# Mutational analysis of a minibinder against a bacterial sugar phosphate isomerase/epimerase

The target is a bacterial sugar phosphate isomerase/epimerase.

Target sequence: MMVGYHAHTQALPTTWDEACAQSPYNGINLDLGHYTAAGNKDQIEFVKKHHDRITSMHLKDRKNKEHGEANTPWGEGDTPLKEVLQLMKKEGYKFPATIEVEYPIPDGSDSVKEVGKCLAYAKAALA

Starting binder sequence: QRINVEKDEEFGFIIFDVEDTDAERVYVVLIDKDGRRYLLELNYVPELEFYQVVNFFSVEGVRYYFLDEYGNRLN

The predicted pose of the binder on its target:
Amino acid sequence: MMVGYHAHTQALPTTWDEACAQSPYNGINLDLGHYTAAGNKDQIEFVKKHHDRITSMHLKDRKNKEHGEANTPWGEGDTPLKEVLQLMKKEGYKFPATIEVEYPIPDGSDSVKEVGKCLAYAKAALA
Amino acid sequence: QRINVEKDEEFGFIIFDVEDTDAERVYVVLIDKDGRRYLLELNYVPELEFYQVVNFFSVEGVRYYFLDEYGNRLN
């Protein structure tokens, strides 16, 4: 079983290259929101290139570096969530992707309702 | 302890929801049709206890492990 390595605000397209070259058991734990907020714009090409080494993906929507990096309700940020989900379905990528709510919970809502909204957004993208 | 697993095979979503547990941590191992294994830790959500919604198109099997604070398996 491959072990996924996290990267945070310092994530670059090359961050995992050395670890992945050192052992077939080293992999990528990709937080798509962090990757976007770090200033990267190659999310689709990164996933295409590394899909066999990704052990899991975290689905979050964040604004990119130029727009202030905030976690947002899905659809309000700069993270290409729809495109990545559609790519995974089209190509048959096998790694799991988890829904994460890290934006401020709106007044009158809660964590359960917000996860439901994220799930509905994801299902609409995959329809 | 109990784990409720809901699957939506059309869109590839799996919902894990654990109740009535003394576990400190809950892990799920997802197994694809080629036998490859993926380890996930479930999130603690105060309203639902341990909870996770996962997109995983190639599910063949699921294993789950309830651990106490010392890492001992409870199930």
């Amino acid at each position: 079983m491959m072990v996924g390595y996290h990267a945070h605000t310092q994530a670059l397209p090359t961050t995992w290259d050395e670890a992945c070259a050192q052992s077939p058991y080293n992999g990528i734990n990709l937080d798509l929101g962090h990757y976007t907020a770090a200033g990267n714009k190659d999310q689709i090409e990164f996933v295409k290139k590394h899909h066999d080494r990704i052990t899991s993906m975290h689905l979050k929507d964040r604004k990119n570096k130029e727009h202030g990096e905030a976690n947002t309700p899905w659809g309000e940020g700069d993270t290409p969530l729809k495109e990545v989900l559609q790519l995974m379905k089209k190509e048959g990528y096998k790694f799991p992707a988890t829904i994460e709510v890290e934006y401020p919970i709106p007044d009158g809502s809660d964590s359960v309702k917000e996860v439901g909204k994220c799930l509905a957004y994801a299902k609409a993208a995959l329809a | 302890q109990r784990i409720n697993v809901e699957k939506d095979e059309e869109f590839g979503f799996i919902i894990f929801d654990v109740e009535d547990t003394d576990a400190e941590r809950v892990y799920v191992v997802l197994i694809d049709k080629d036998g490859r294994r993926y380890l996930l830790e479930l999130n603690y959500v105060p309203e639902l206890e341990f909870y996770q919604v996962v997109n995983f198109f190639s599910v063949e099997g699921v294993r789950y492990y309830f651990l106490d604070e010392y890492g001992n398996r409870l199930n």

All structures and outcomes here come from computation, not from laboratory measurement.

## Trial 1: D32→N/R36→M/Y38→F/N55→D

Applied to the starting binder, D32→N/R36→M/Y38→F/N55→D is predicted to weaken binding greatly. Originally, binder R36 and N55 hydrogen-bond to the backbone of target D52 and A97, respectively, while binder Y38 lies against target T55, K94, F95 and P96. The variant cannot be placed reliably, so the cause is unresolved.

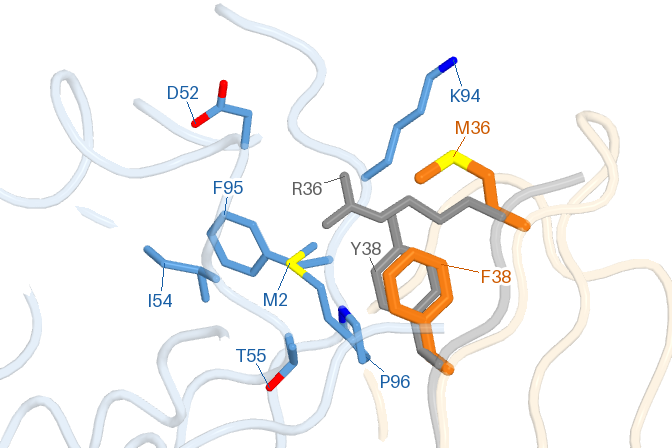
Y38→F and R36→M near target D52, T55 and P96, with old side chains gray, new ones orange and target residues blue. Only one of the repeated predictions is pictured each time, with dashes for its possible hydrogen bonds; the description keeps to bonds found in a majority of the models.

## Trial 2: Y38→L

Y38→L alone is expected to reduce affinity sharply relative to the start. Again, no dependable bound arrangement emerges. Leucine probably cannot replace the broad aromatic ring that covers target T55 and the K94–P96 loop.

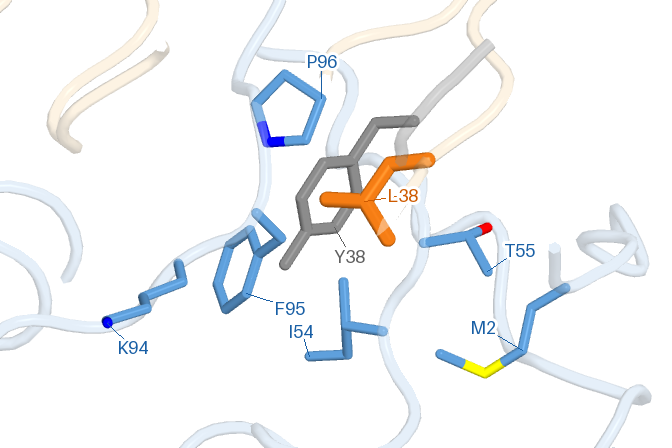
Y38→L beside target T55, K94, F95 and P96.

## Trial 3: Y38→F/L48→E

Y38→F/L48→E is predicted to weaken binding. Phenylalanine retains target T55 and P96 but loses K94 and F95, and glutamate gives up leucine's nonpolar contact with target V112. The missing hydroxyl, the new charge or both may be responsible.

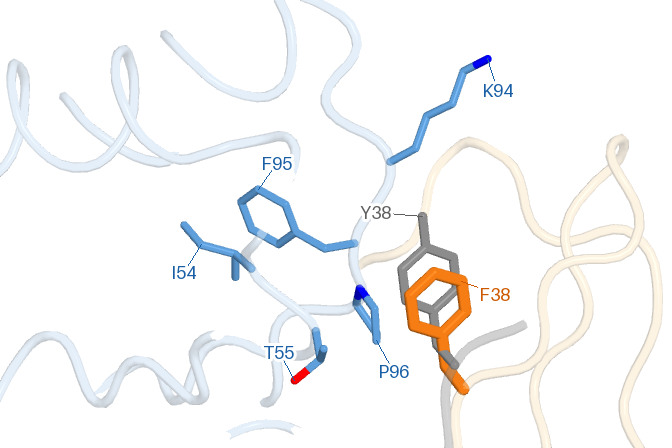
Y38→F with target T55, K94, F95 and P96.

## Trial 4: F11→M/F13→L

Affinity is expected to fall with F11→M/F13→L. The binder's phenylalanines cover the target's last helix and chain end, and their replacements no longer reach target A122 or A127. Flat rings may cover this surface better than aliphatic chains.

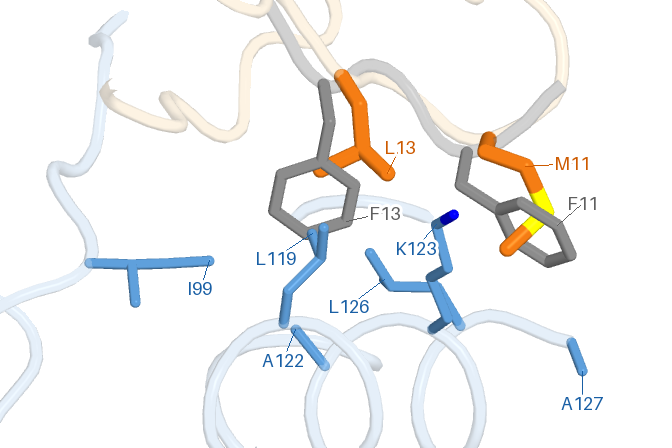
F11→M and F13→L facing target L119, A122, K123, L126 and A127.

## Trial 5: V53→M

V53→M is predicted to weaken binding substantially, so the starting binder remains the best design so far. Methionine reaches target L119, but the backbone hydrogen bond to target I99 disappears. Valine, which favors β-strands, probably supports that pairing better.

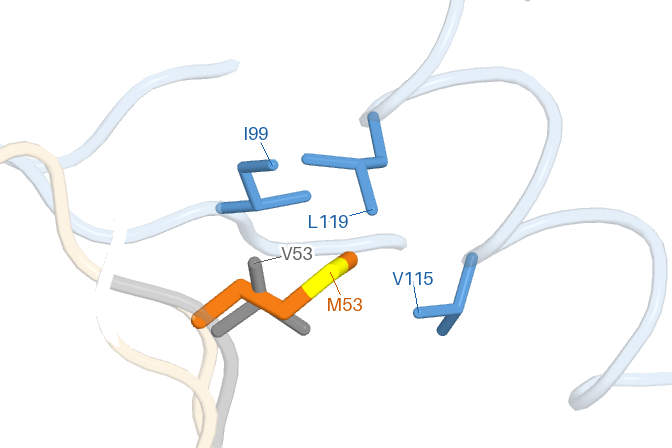
V53→M among target I99, V115 and L119.

## Trial 6: K33→E/Q52→R

K33→E/Q52→R is expected to enhance affinity, and both mutations are carried forward. Binder K33 has no stable partner, whereas E33 forms a salt bridge with target K94. Arginine gives up glutamine's contact with target T98 and only grazes target V112.

The binder's pairing strand also slips by one residue: V54 and F56 take over the backbone bonds to target I99 and A97, and the F56 ring enters a hydrophobic pocket. Charge complementarity and this new register may both help, but neither mutation is tested alone.

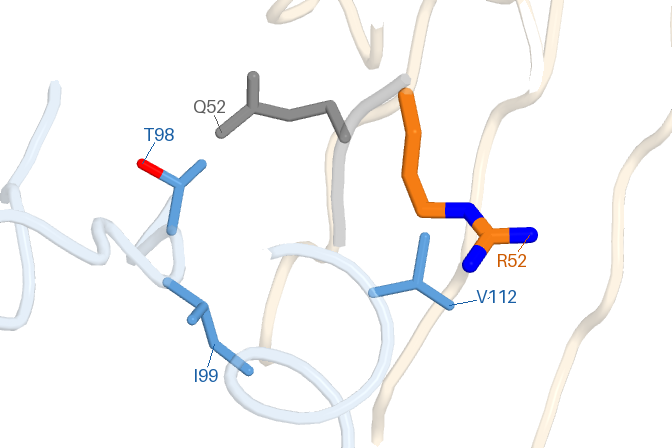
Q52→R near target T98, I99 and V112.

## Trial 7: F13→W/Y38→I

Against the new best design so far, F13→W/Y38→I is predicted to weaken binding markedly. Tryptophan loses target L119, and isoleucine keeps target P96 but not T55 or F95. The salt bridge from binder E33 also breaks. Poor shape matching at either site could contribute.

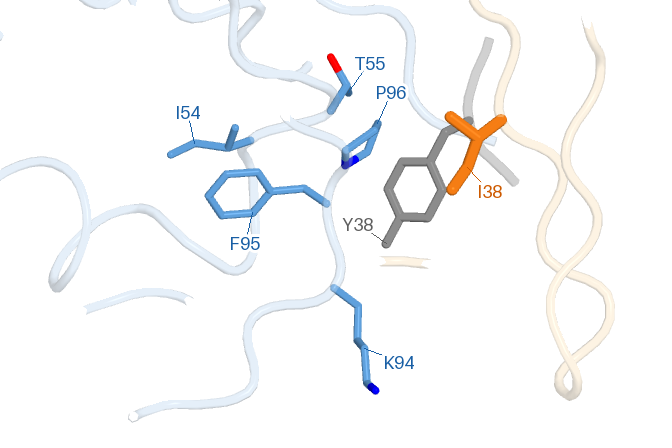
Y38→I alongside target T55, F95 and P96.

## Trial 8: D8→E/F13→M

D8→E/F13→M is expected to reduce affinity considerably. The longer acid gains a salt bridge with target K123, and methionine touches target L119 and K123 just as phenylalanine does. These contacts do not explain the result.

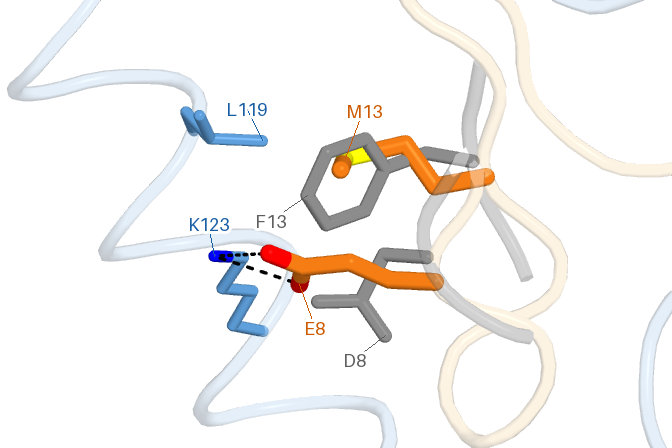
D8→E and F13→M opposite target L119 and K123.

## Trial 9: V45→M/F56→Y

With V45→M/F56→Y, predicted binding weakens greatly. Methionine rests more fully against target S111, but tyrosine leaves the pocket that binder F56 fills, formed by target L59, L85, I99, L119, A122 and L126. Backbone pairing with target A97 and I99 is lost too. The nonpolar pocket probably disfavors a buried hydroxyl.

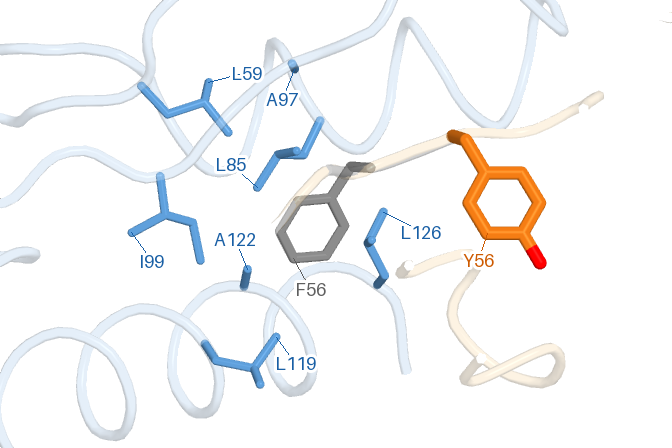
F56→Y with target L59, L85, I99, L119, A122 and L126.

## Trial 10: I15→T/L30→I/R36→S/F56→M

I15→T/L30→I/R36→S/F56→M is expected to cause a large drop in affinity. Methionine preserves the backbone bond to target A97 but misses the pocket's leucines, suggesting incomplete filling. The other mutations may share the blame, since they remove light contacts with target L119 and P96 and the hydrogen bond to target D52.

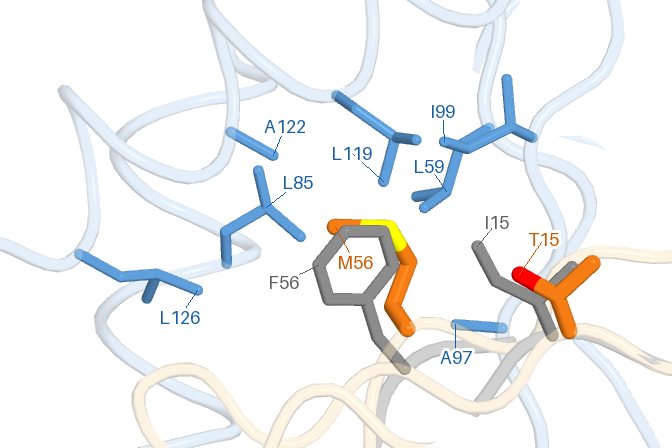
F56→M and I15→T near target L59, L85, A97, I99 and L119.

## Trial 11: L30→W/R52→Q

L30→W/R52→Q is predicted to weaken binding severely. Binder position 30 trades a glancing contact with target P96 for one with K94, and position 52 similarly moves from target V112 to V115. Such marginal contacts leave the large effect unexplained.

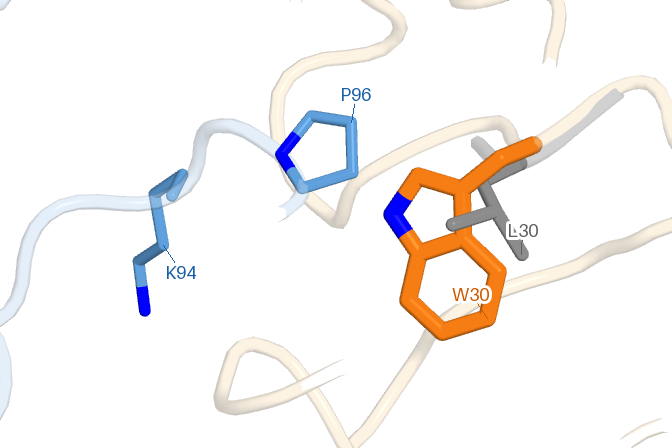
L30→W beside target K94 and P96.

## Trial 12: F11→L/R36→V/E47→A/F56→Y

Expected affinity falls steeply with F11→L/R36→V/E47→A/F56→Y. The binder shifts on the target, and tyrosine again stays out of the pocket. Leucine loses target A127, while valine and alanine lack the side-chain groups that hydrogen-bond to target D52 and S111. The individual costs cannot be separated.

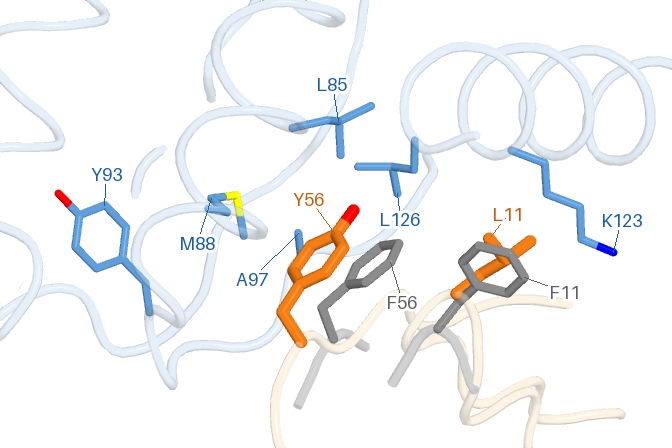
F56→Y and F11→L near target L85, A97, K123 and L126, with the old binder superimposed on the new pose.

## Trial 13: V29→P/R36→F/L39→A/S58→Y

V29→P/R36→F/L39→A/S58→Y is predicted to weaken binding drastically. Beforehand, binder R36 and S58 hydrogen-bond to the backbone of target D52 and K94; afterward, the binder's placement is too uncertain to assign contacts. Proline might also disrupt the binder's own third strand.

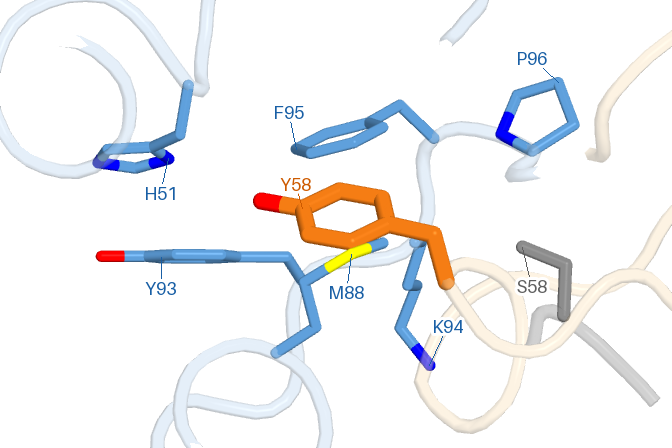
S58→Y near target M88, Y93 and K94, with the variant superimposed on the earlier design's pose.

## Trial 14: Y38→L

Y38→L, now on the K33→E/Q52→R background, is expected to reduce affinity greatly. Leucine holds target T55 and P96 but loses F95, and binder E33 and R36 lose their polar links to target K94 and D52. As in trial 2, tyrosine appears to anchor this region.

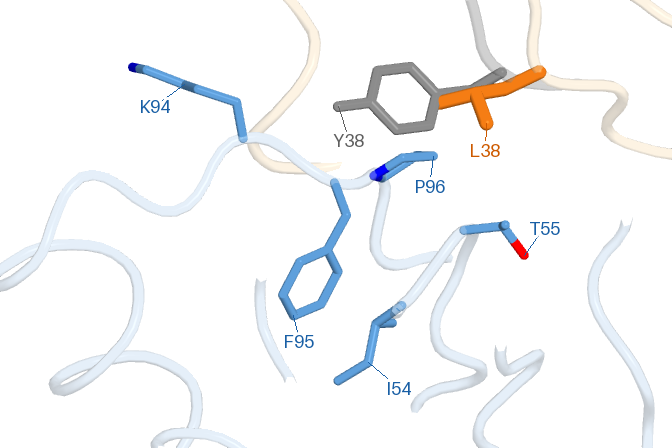
Y38→L next to target T55, K94, F95 and P96.

## Trial 15: L40→R

For L40→R, the prediction is much weaker binding, leaving the trial 6 variant as the best design so far. Leucine lies against target P96 and T98; arginine keeps the proline contact and hydrogen-bonds to target S56 and T98. However, binder V54 loses its backbone bond to target I99, and the disturbed pairing probably outweighs the new polar contacts.

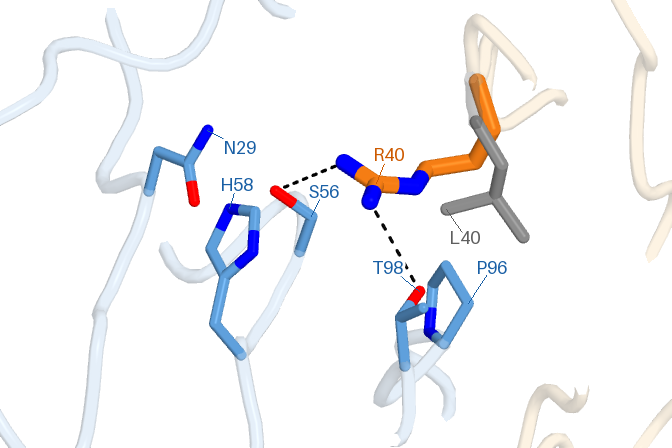
L40→R among target S56, H58, P96 and T98.

## Trial 16: S58→L

S58→L is predicted to strengthen binding and is retained. Serine's hydrogen bond to the backbone of target K94 gives way to nonpolar contact with target P96, and binder F57 gains contact with target A97. The added hydrophobic packing seems to outweigh the losses, which include the salt bridge from binder E33.

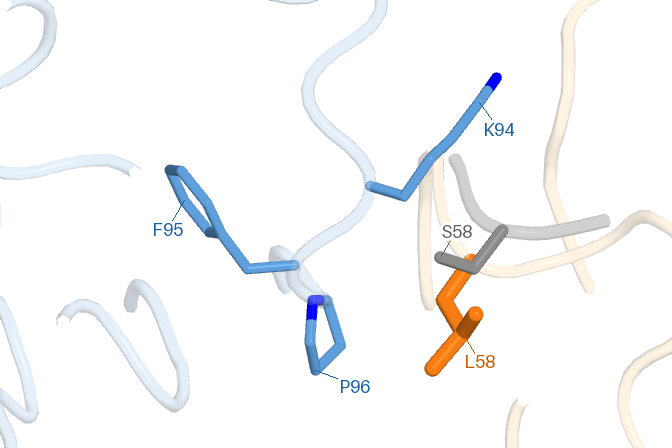
S58→L beside target K94, F95 and P96.

## Trial 17: V54→L/N55→A/L58→F/V59→D

V54→L/N55→A/L58→F/V59→D is expected to enhance affinity, and the whole set is kept. Binder L54 preserves the backbone bond to target I99 and also reaches target L119, while alanine, like asparagine, only brushes target P96–T98. Position 58 moves from target P96 to M88, K89 and L126. Aspartate replaces an unengaged valine and forms a salt bridge with target K94, as binder E33 does once more. Both packing and charge pairing may contribute.

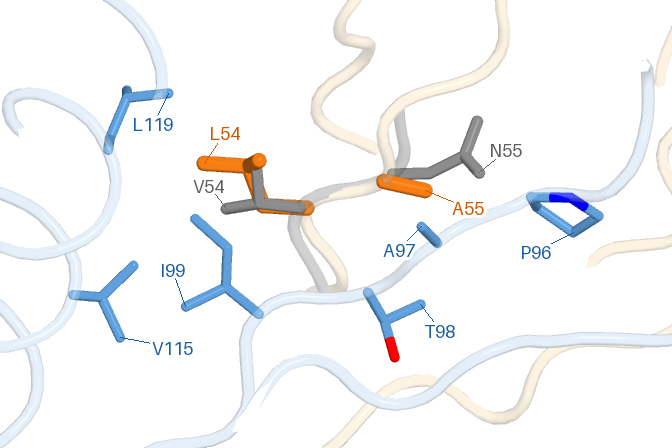
V54→L and N55→A along target P96, A97, T98, I99 and L119.

## Resulting design and target preferences

The trial 17 variant is the best overall and is predicted to bind far more strongly than the start, from which it differs by K33→E/Q52→R/V54→L/N55→A/S58→F/V59→D.

Final binder sequence: QRINVEKDEEFGFIIFDVEDTDAERVYVVLIDEDGRRYLLELNYVPELEFYRVLAFFFDEGVRYYFLDEYGNRLN

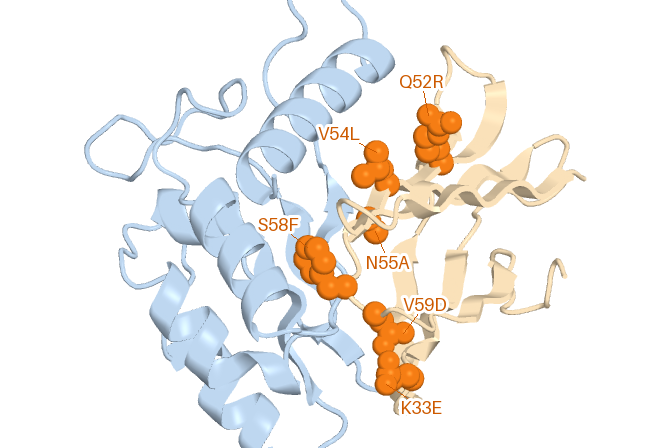
The final complex, with the target pale blue, the binder pale orange and side chains that differ from the start as orange spheres.

The predictions favor a binder strand that pairs with target I99 and A97 through binder positions 54 and 56. Position 54 suits an aliphatic side chain, 56 a phenylalanine that fills the hydrophobic pocket, and nearby 58 a large nonpolar residue.

Around the target's K94–P96 loop, they favor tyrosine at binder position 38 and leucine at 40, both supported by single mutations. Evidence from combined mutations is less direct, but points to acids at binder positions 33 and 59 facing target K94, phenylalanines at binder positions 11 and 13 over the target's last helix, and arginines at binder positions 36 and 52.

The predictions disfavor aliphatic replacements for binder Y38 and, less certainly, tyrosine or methionine at 56. They also argue against gaining a side-chain contact at the expense of backbone pairing with the target.